Q: How can a small helical binder grip a surface that mixes oily side chains, charges and exposed loop backbone? The target is a helix-turn-helix DNA binding domain protein from an unclassified Sourvirus.

Target sequence: MTRQSYVEGQGELLRARRNYMGLDPVDLAELLGFNADSGAQHVKKIERNQKDCPEAVFTRVAELTRAFDVIVDDLIEDWETNGAPEVMPIVRGCDPLYRAAAGRAAVEYGNITPIIVGGDQPQTARKAG

Starting minibinder, 63 residues: SAAVLRYLRAPIRNLQRRIDDLRALIAAKKEQGEDDTEATEDLRIIQGDFRDASAYLRGLLAQ

Co-folded model of the target and the binder:
Amino acid sequence: MTRQSYVEGQGELLRARRNYMGLDPVDLAELLGFNADSGAQHVKKIERNQKDCPEAVFTRVAELTRAFDVIVDDLIEDWETNGAPEVMPIVRGCDPLYRAAAGRAAVEYGNITPIIVGGDQPQTARKAG
Amino acid sequence: SAAVLRYLRAPIRNLQRRIDDLRALIAAKKEQGEDDTEATEDLRIIQGDFRDASAYLRGLLAQ
């Protein structure tokens, strides 16, 4: 029988990592595979130290933070090397990690406008590039 | 930007996966006699998102 391990008292670090990535609790809950109806509240309880954080969850958030940085750095390096676009497309309904990282990269690089692609597209109905 | 194209393809694959999940959820709800109205509307929306994102990607690749 596999025993679940927990990390005590680390809610503020978890919250800091989520905020660093620019994710709200709903986004993080989705990325962690938590139940859609209660996942955001579960994240909040862990962050407030009202529930202990499973070690696997704690590790996964650290992995997400590193993945976030890789995406941001990859975009910026490509733009520095090959030229930056005027717009950075963000797919509507996409994985929150990609959405957050793309937005961060556009802001950090500067002079790049994030645009929403998909669904209701008053601004994205124009031909891409 | 090769990086932009790479990071467009991943979310589009994610949308396809979510479409498949919604189809399975709707099928399960119909089998159990449950109301599937909300899931069906969600599917229509995300299918639109998928089509629009795919069209955007095709436009970029044609350049």

A: It has to cover the oily groups while giving polar ones partners to replace the water they lose. The starting design, our current lead, has no reliably predicted binding position. Every structure and outcome here comes from computation, and none from an assay.

Q: Would p.Pro11Ala with p.Asn14Ser, in the binder's first helix, hurt how it sticks?

A: No, they should help greatly. The binder now docks convincingly, with Ala11 against target Val91 and Cys94, and Ser14 hydrogen-bonded to the backbone of target Asp95. Removing proline plausibly steadies the helix, though this variant cannot separate the two changes. Both carry forward.

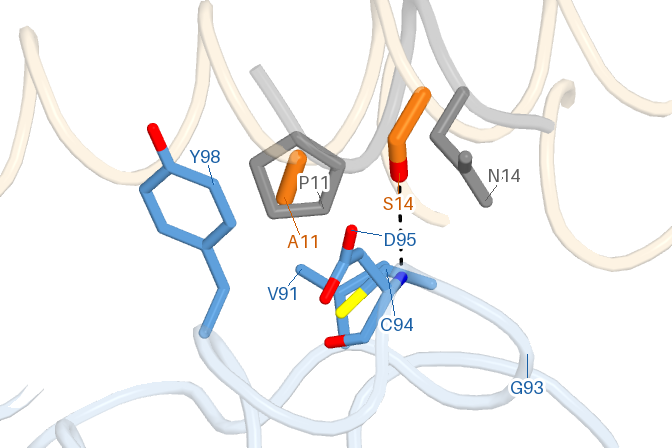
The changes p.Pro11Ala and p.Asn14Ser near target Val91, Cys94 and Asp95, with old side chains gray, new ones orange and target residues blue. Each close-up shows one of several predicted models, with close polar atoms joined by dashes; the text counts only contacts that most of the models share.

Q: Would p.Val4Trp be considered an affinity-maturing change?

A: No, predicted affinity falls sharply. Val4, early in the first helix, nestles against target Trp79 and Pro89. With tryptophan, probably too bulky here, no dependable complex emerges.

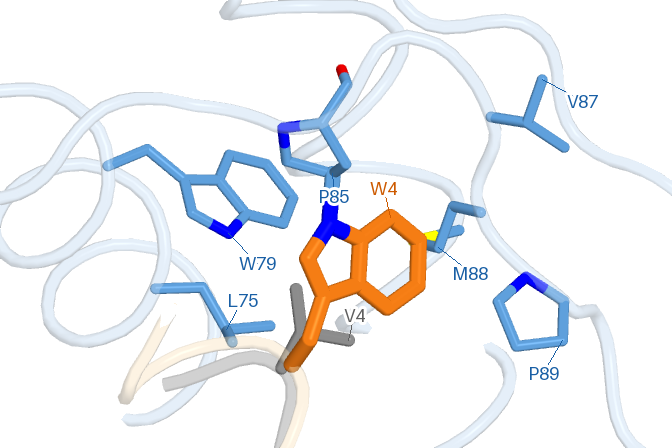
The change p.Val4Trp near target Trp79, Met88 and Pro89.

Q: Do p.Ser1Leu and p.Ala3Leu leave binding better or worse than in the current lead?

A: Far worse, by prediction. At the binder's tip, Ser1 hydrogen-bonds to target Asp78 and Trp79, while Ala3 fits against target Leu75 and Asp78. With both leucines, the binder's placement becomes uncertain. The lost hydroxyl, crowding or both could be responsible.

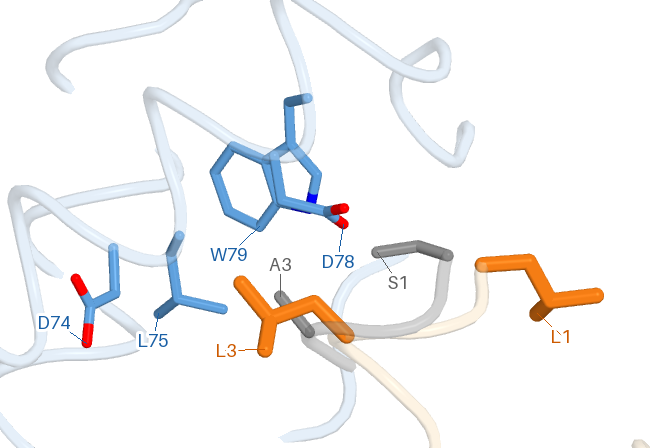
The changes p.Ser1Leu and p.Ala3Leu near target Leu75, Asp78 and Trp79.

Q: Would p.Leu15Asp with p.Arg18Tyr, further along the first helix, hurt binding?

A: Yes, they are predicted to hurt badly. Leu15 rests on target loop residues Gly93 and Cys94, and Arg18 hydrogen-bonds to that glycine's backbone. Their replacements only graze the loop, and binder Asp49 trades its salt bridge with target Arg92 for a bond to the Gly93 backbone. Either change could spoil the fit.

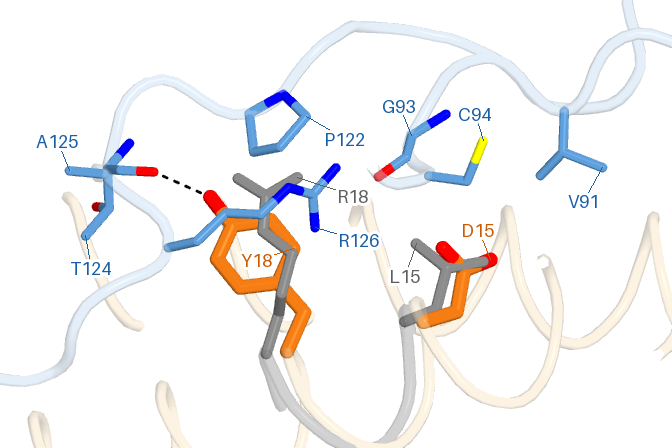
The changes p.Leu15Asp and p.Arg18Tyr near target Val91, Gly93 and Cys94.

Q: Does p.Arg23Glu mature affinity?

A: No, predicted affinity stays flat. Neither side chain keeps a target contact from this first-helix position, which probably explains why reversing the charge matters so little. Arg23 stays.

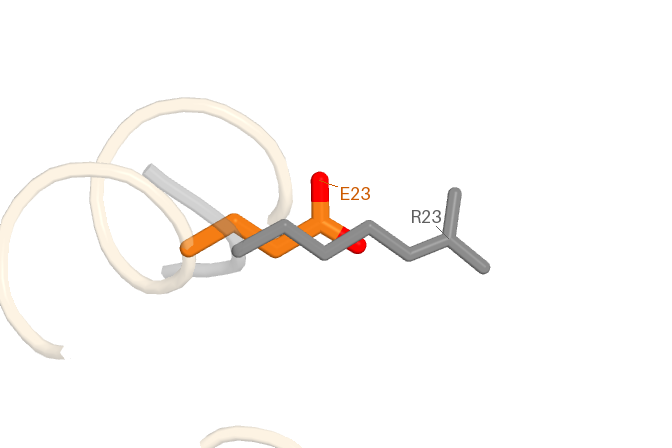
The change p.Arg23Glu, with no target residue close enough to draw.

Q: Tell me whether p.Arg18Lys leaves binding better or worse.

A: Better, as modelled, and it joins the current lead. Lysine keeps arginine's hydrogen bond to the backbone of target Gly93, adding another to the Cys94 backbone and a salt bridge with target Glu30. Both side chains are positive, so lysine's compact tip may simply fit these oxygens better.

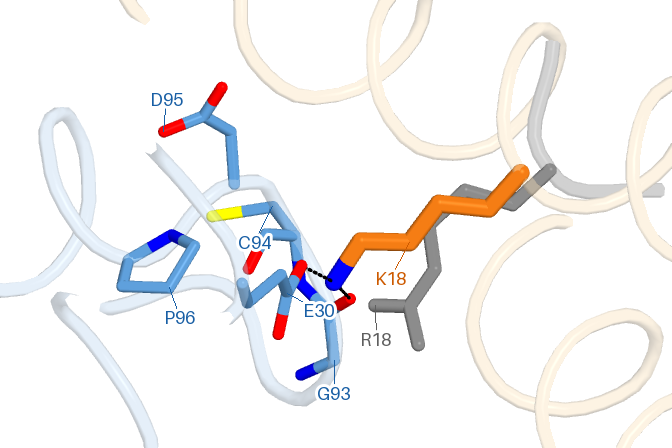
The change p.Arg18Lys near target Glu30, Gly93 and Cys94.

Q: Would p.Tyr7Val with p.Lys18Asn weaken the grip?

A: Yes, they are expected to. Tyr7, in the first helix, lies against target Met88, Tyr98 and Ala102 and hydrogen-bonds to the Tyr98 backbone. Valine reaches only target Leu75 and Met88. Asn18 keeps the bond to target Gly93 but loses Glu30 and Cys94. Both sets of losses may count.

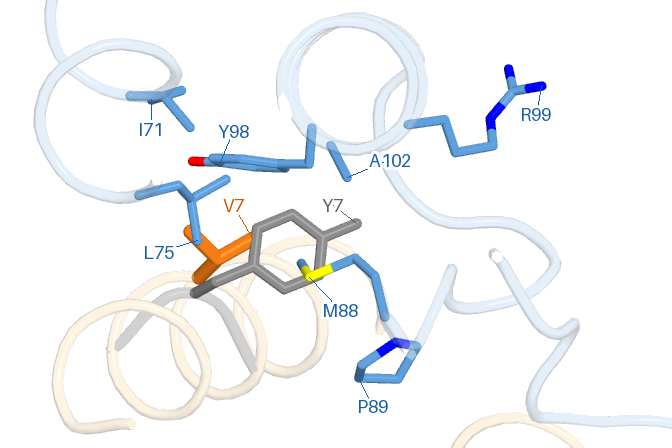
The change p.Tyr7Val near target Leu75, Met88, Tyr98 and Ala102.

Q: Would p.Leu5Met with p.Ala10Gly, both in the first helix, count as affinity-maturing?

A: No, computed affinity is about level. Binder position 5 holds no lasting target contact either way, and Gly10 loses most of alanine's contact with target Tyr98. Binder Tyr7 and Ala11 gain packing, perhaps compensating, while Ala2 loses a hydrogen bond. Neither change is kept.

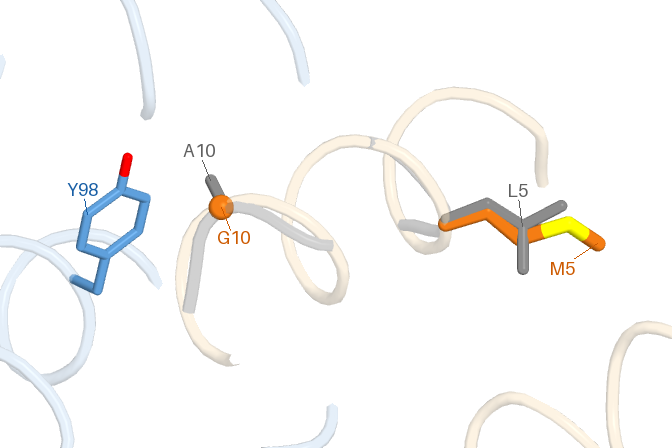
The changes p.Leu5Met and p.Ala10Gly, shown with target Tyr98.

Q: Is binding better or worse with p.Arg17Thr?

A: Neither; predicted binding looks about equal. This first-helix position does not consistently engage the target with either residue. Binder Tyr7 switches its hydrogen bonding from the backbone of target Tyr98 to that of Pro89 and Val91, without evident benefit. Arg17 stays.

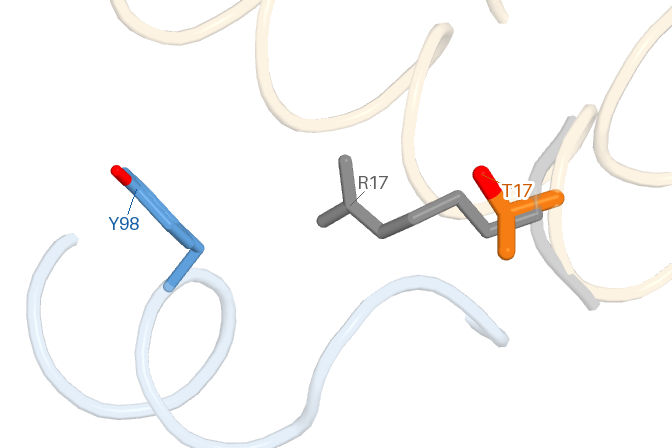
The change p.Arg17Thr, shown with target Tyr98.

Q: Would p.Ala3His with p.Ala53Leu hurt how the binder sticks?

A: Yes, the predicted damage is large. Ala3 sits against target Asp74, Leu75 and Asp78, while Ala53, in the second helix, skims target Val91 and Val117. Enlarging both leaves no trustworthy docking arrangement, suggesting that at least one site lacks room.

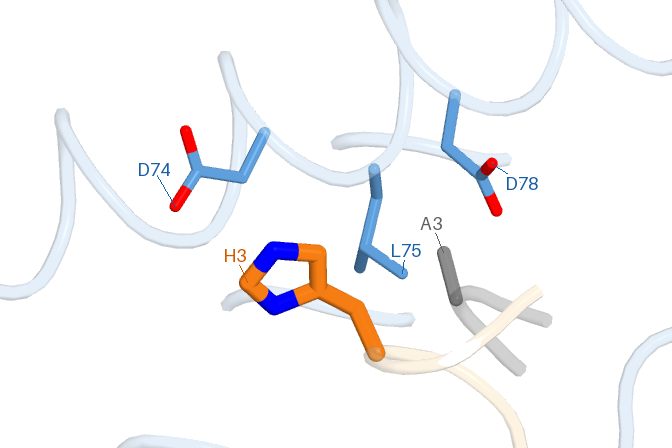
The change p.Ala3His near target Asp74, Leu75 and Asp78.

Q: Is p.Ala2Leu an affinity-maturing change?

A: No, modelled affinity holds steady. At the start of the first helix, either residue hydrogen-bonds to target Asp78 through its own backbone, so the side chain probably matters little. Ala2 stays.

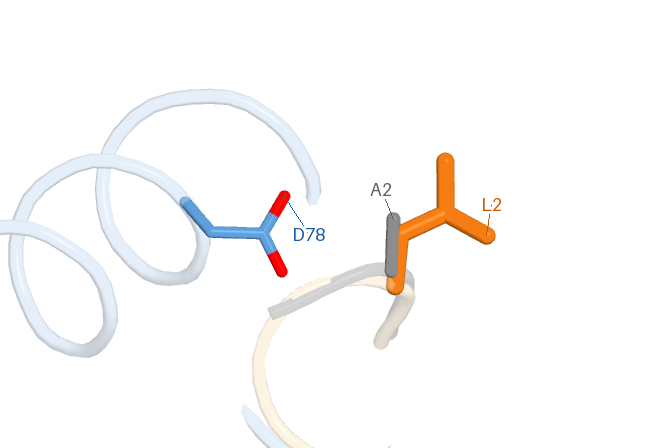
The change p.Ala2Leu near target Asp78.

Q: How does p.Lys18Arg with p.Tyr56Arg compare with the current lead?

A: It is predicted to bind worse. Tyr56, in the second helix, covers target Pro89, Ile115 and Val117, an oily patch that Arg56 only brushes. Arg18 retains lysine's contacts here, even with target Glu30, which points toward position 56. Still, arginine already compares poorly with lysine at 18, so both changes may contribute.

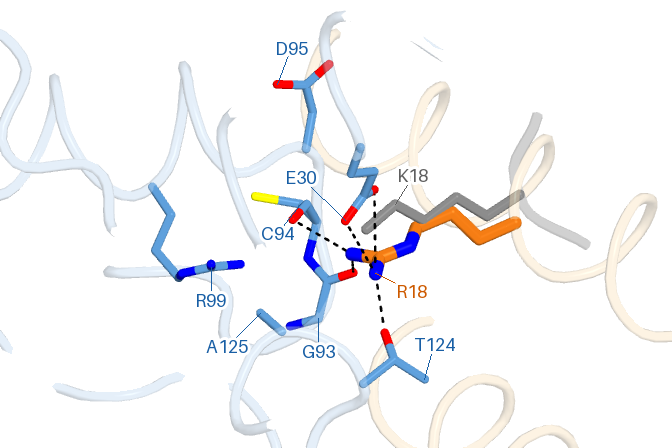
The change p.Lys18Arg near target Glu30, Gly93 and Cys94.

Q: Would p.Lys18Asn alone hurt binding?

A: Yes, it is predicted to hurt. Asn18 hydrogen-bonds to target Gly93 and Asp95, but loses the Glu30 salt bridge and the Cys94 backbone bond. A new salt bridge from binder Arg17 to target Asp95 does not make up the difference. Lysine's reach and charge seem to matter.

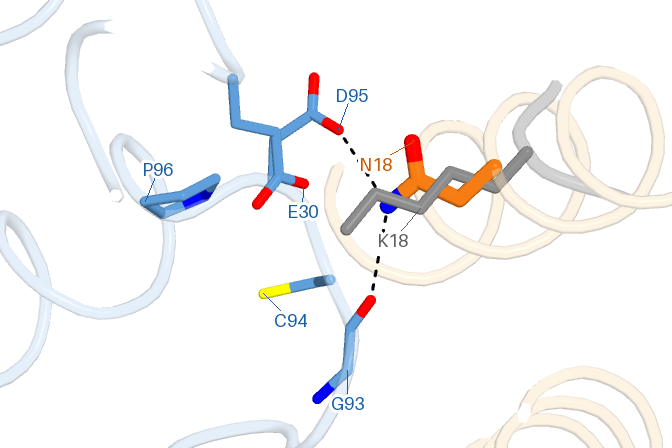
The change p.Lys18Asn near target Glu30, Gly93, Cys94 and Asp95.

Q: Would p.Tyr56Pro mature affinity?

A: No, it should erode predicted affinity. Proline gives up the ring's packing against target Pro89, Ile115 and Val117, and may distort the second helix. Binder Ser1 and Ala2 also lose hydrogen bonds to target Trp79 and Asp78, respectively.

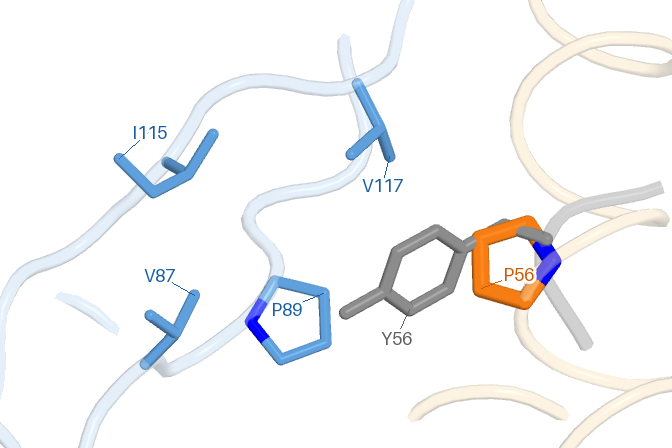
The change p.Tyr56Pro near target Pro89, Ile115 and Val117.

Q: Does p.Val4Lys leave binding better or worse?

A: Worse, in the prediction. Lys4 still meets target Pro89, and adds Pro85 and a hydrogen bond to the Val87 backbone, but loses valine's contact with target Trp79. As with tryptophan, the result suggests a site suited to something compact and nonpolar.

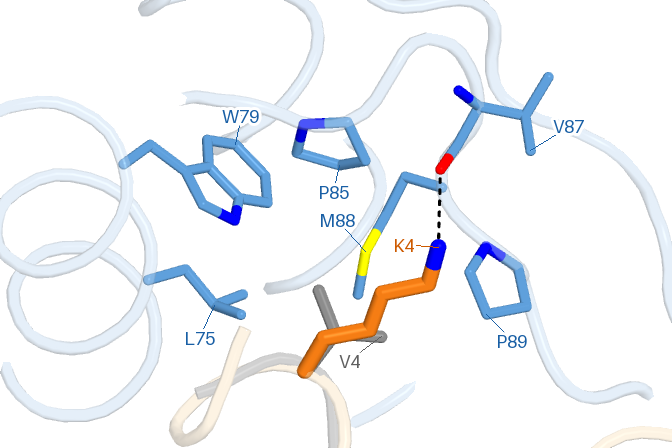
The change p.Val4Lys near target Trp79, Pro85, Val87 and Pro89.

Q: Would p.Ser14Asn hurt how the binder sticks?

A: No, it is expected to help, and it is kept. Asparagine preserves serine's contacts with target Asp95, adds a hydrogen bond to that side chain, and reaches target Cys94 and Tyr98. Binder Tyr7 and Leu15 gain packing, although Lys18 loses its bond to target Cys94. The longer amide appears to suit this loop. Since Asn14 is the starting residue, the first variant's gain probably comes from p.Pro11Ala.

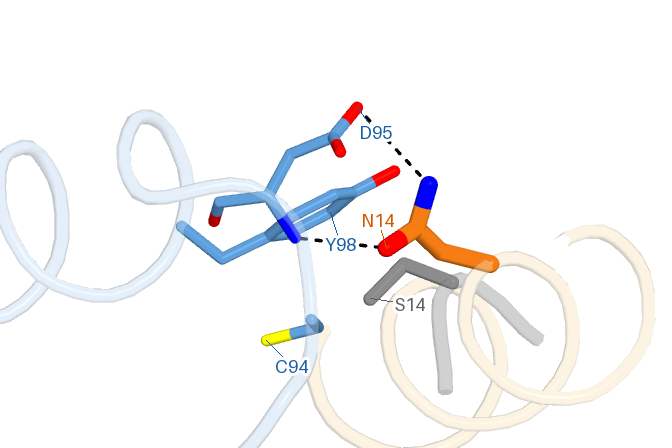
The change p.Ser14Asn near target Cys94, Asp95 and Tyr98.

Q: Which variant ranks highest overall?

A: That one. It differs from the start by p.Pro11Ala and p.Arg18Lys, and its predicted binding is far better, with a confidently modelled interface.

Its sequence: SAAVLRYLRAAIRNLQRKIDDLRALIAAKKEQGEDDTEATEDLRIIQGDFRDASAYLRGLLAQ

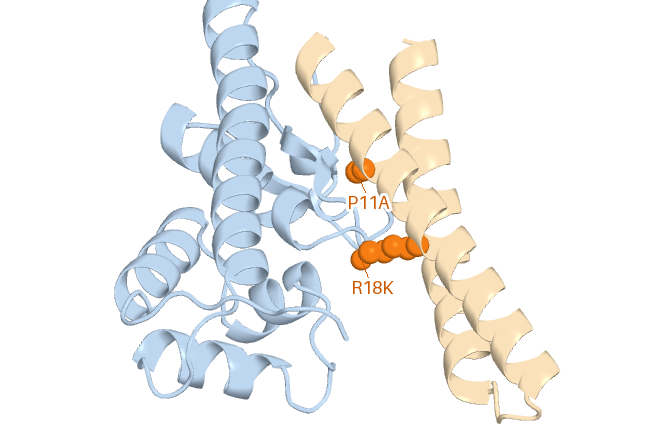
The whole final complex, with the target pale blue, the binder pale orange and the side chains that differ from the start as orange spheres.

Q: What does this target want from a binder?

A: The predictions favor a first helix with small residues at 3 and 11, a compact hydrophobe at 4 and an aromatic ring at 7. Along the target loop from Val91 to Asp95, they favor an amide at binder position 14, leucine at 15 and lysine at 18, which also reaches target Glu30. On the second helix, they favor tyrosine at 56 over the oily strand residues.

Polar contacts complete the modelled interface: binder Ser1 with target Asp78 and Trp79, binder Arg6 with target Asp74, and binder Asp49 and Asp52 with target Arg92. Those three charged binder residues are never varied, and positions 1, 3, 7, 11 and 15 change only in pairs, so their individual needs are less certain.

The predictions argue against proline at 11 or 56, bulk or charge at 4, and a short neutral residue at 18. More tentatively, they disfavor enlarging 3 or placing charge at 15 or 56. The changes at 2, 5, 10, 17 and 23 make little predicted difference.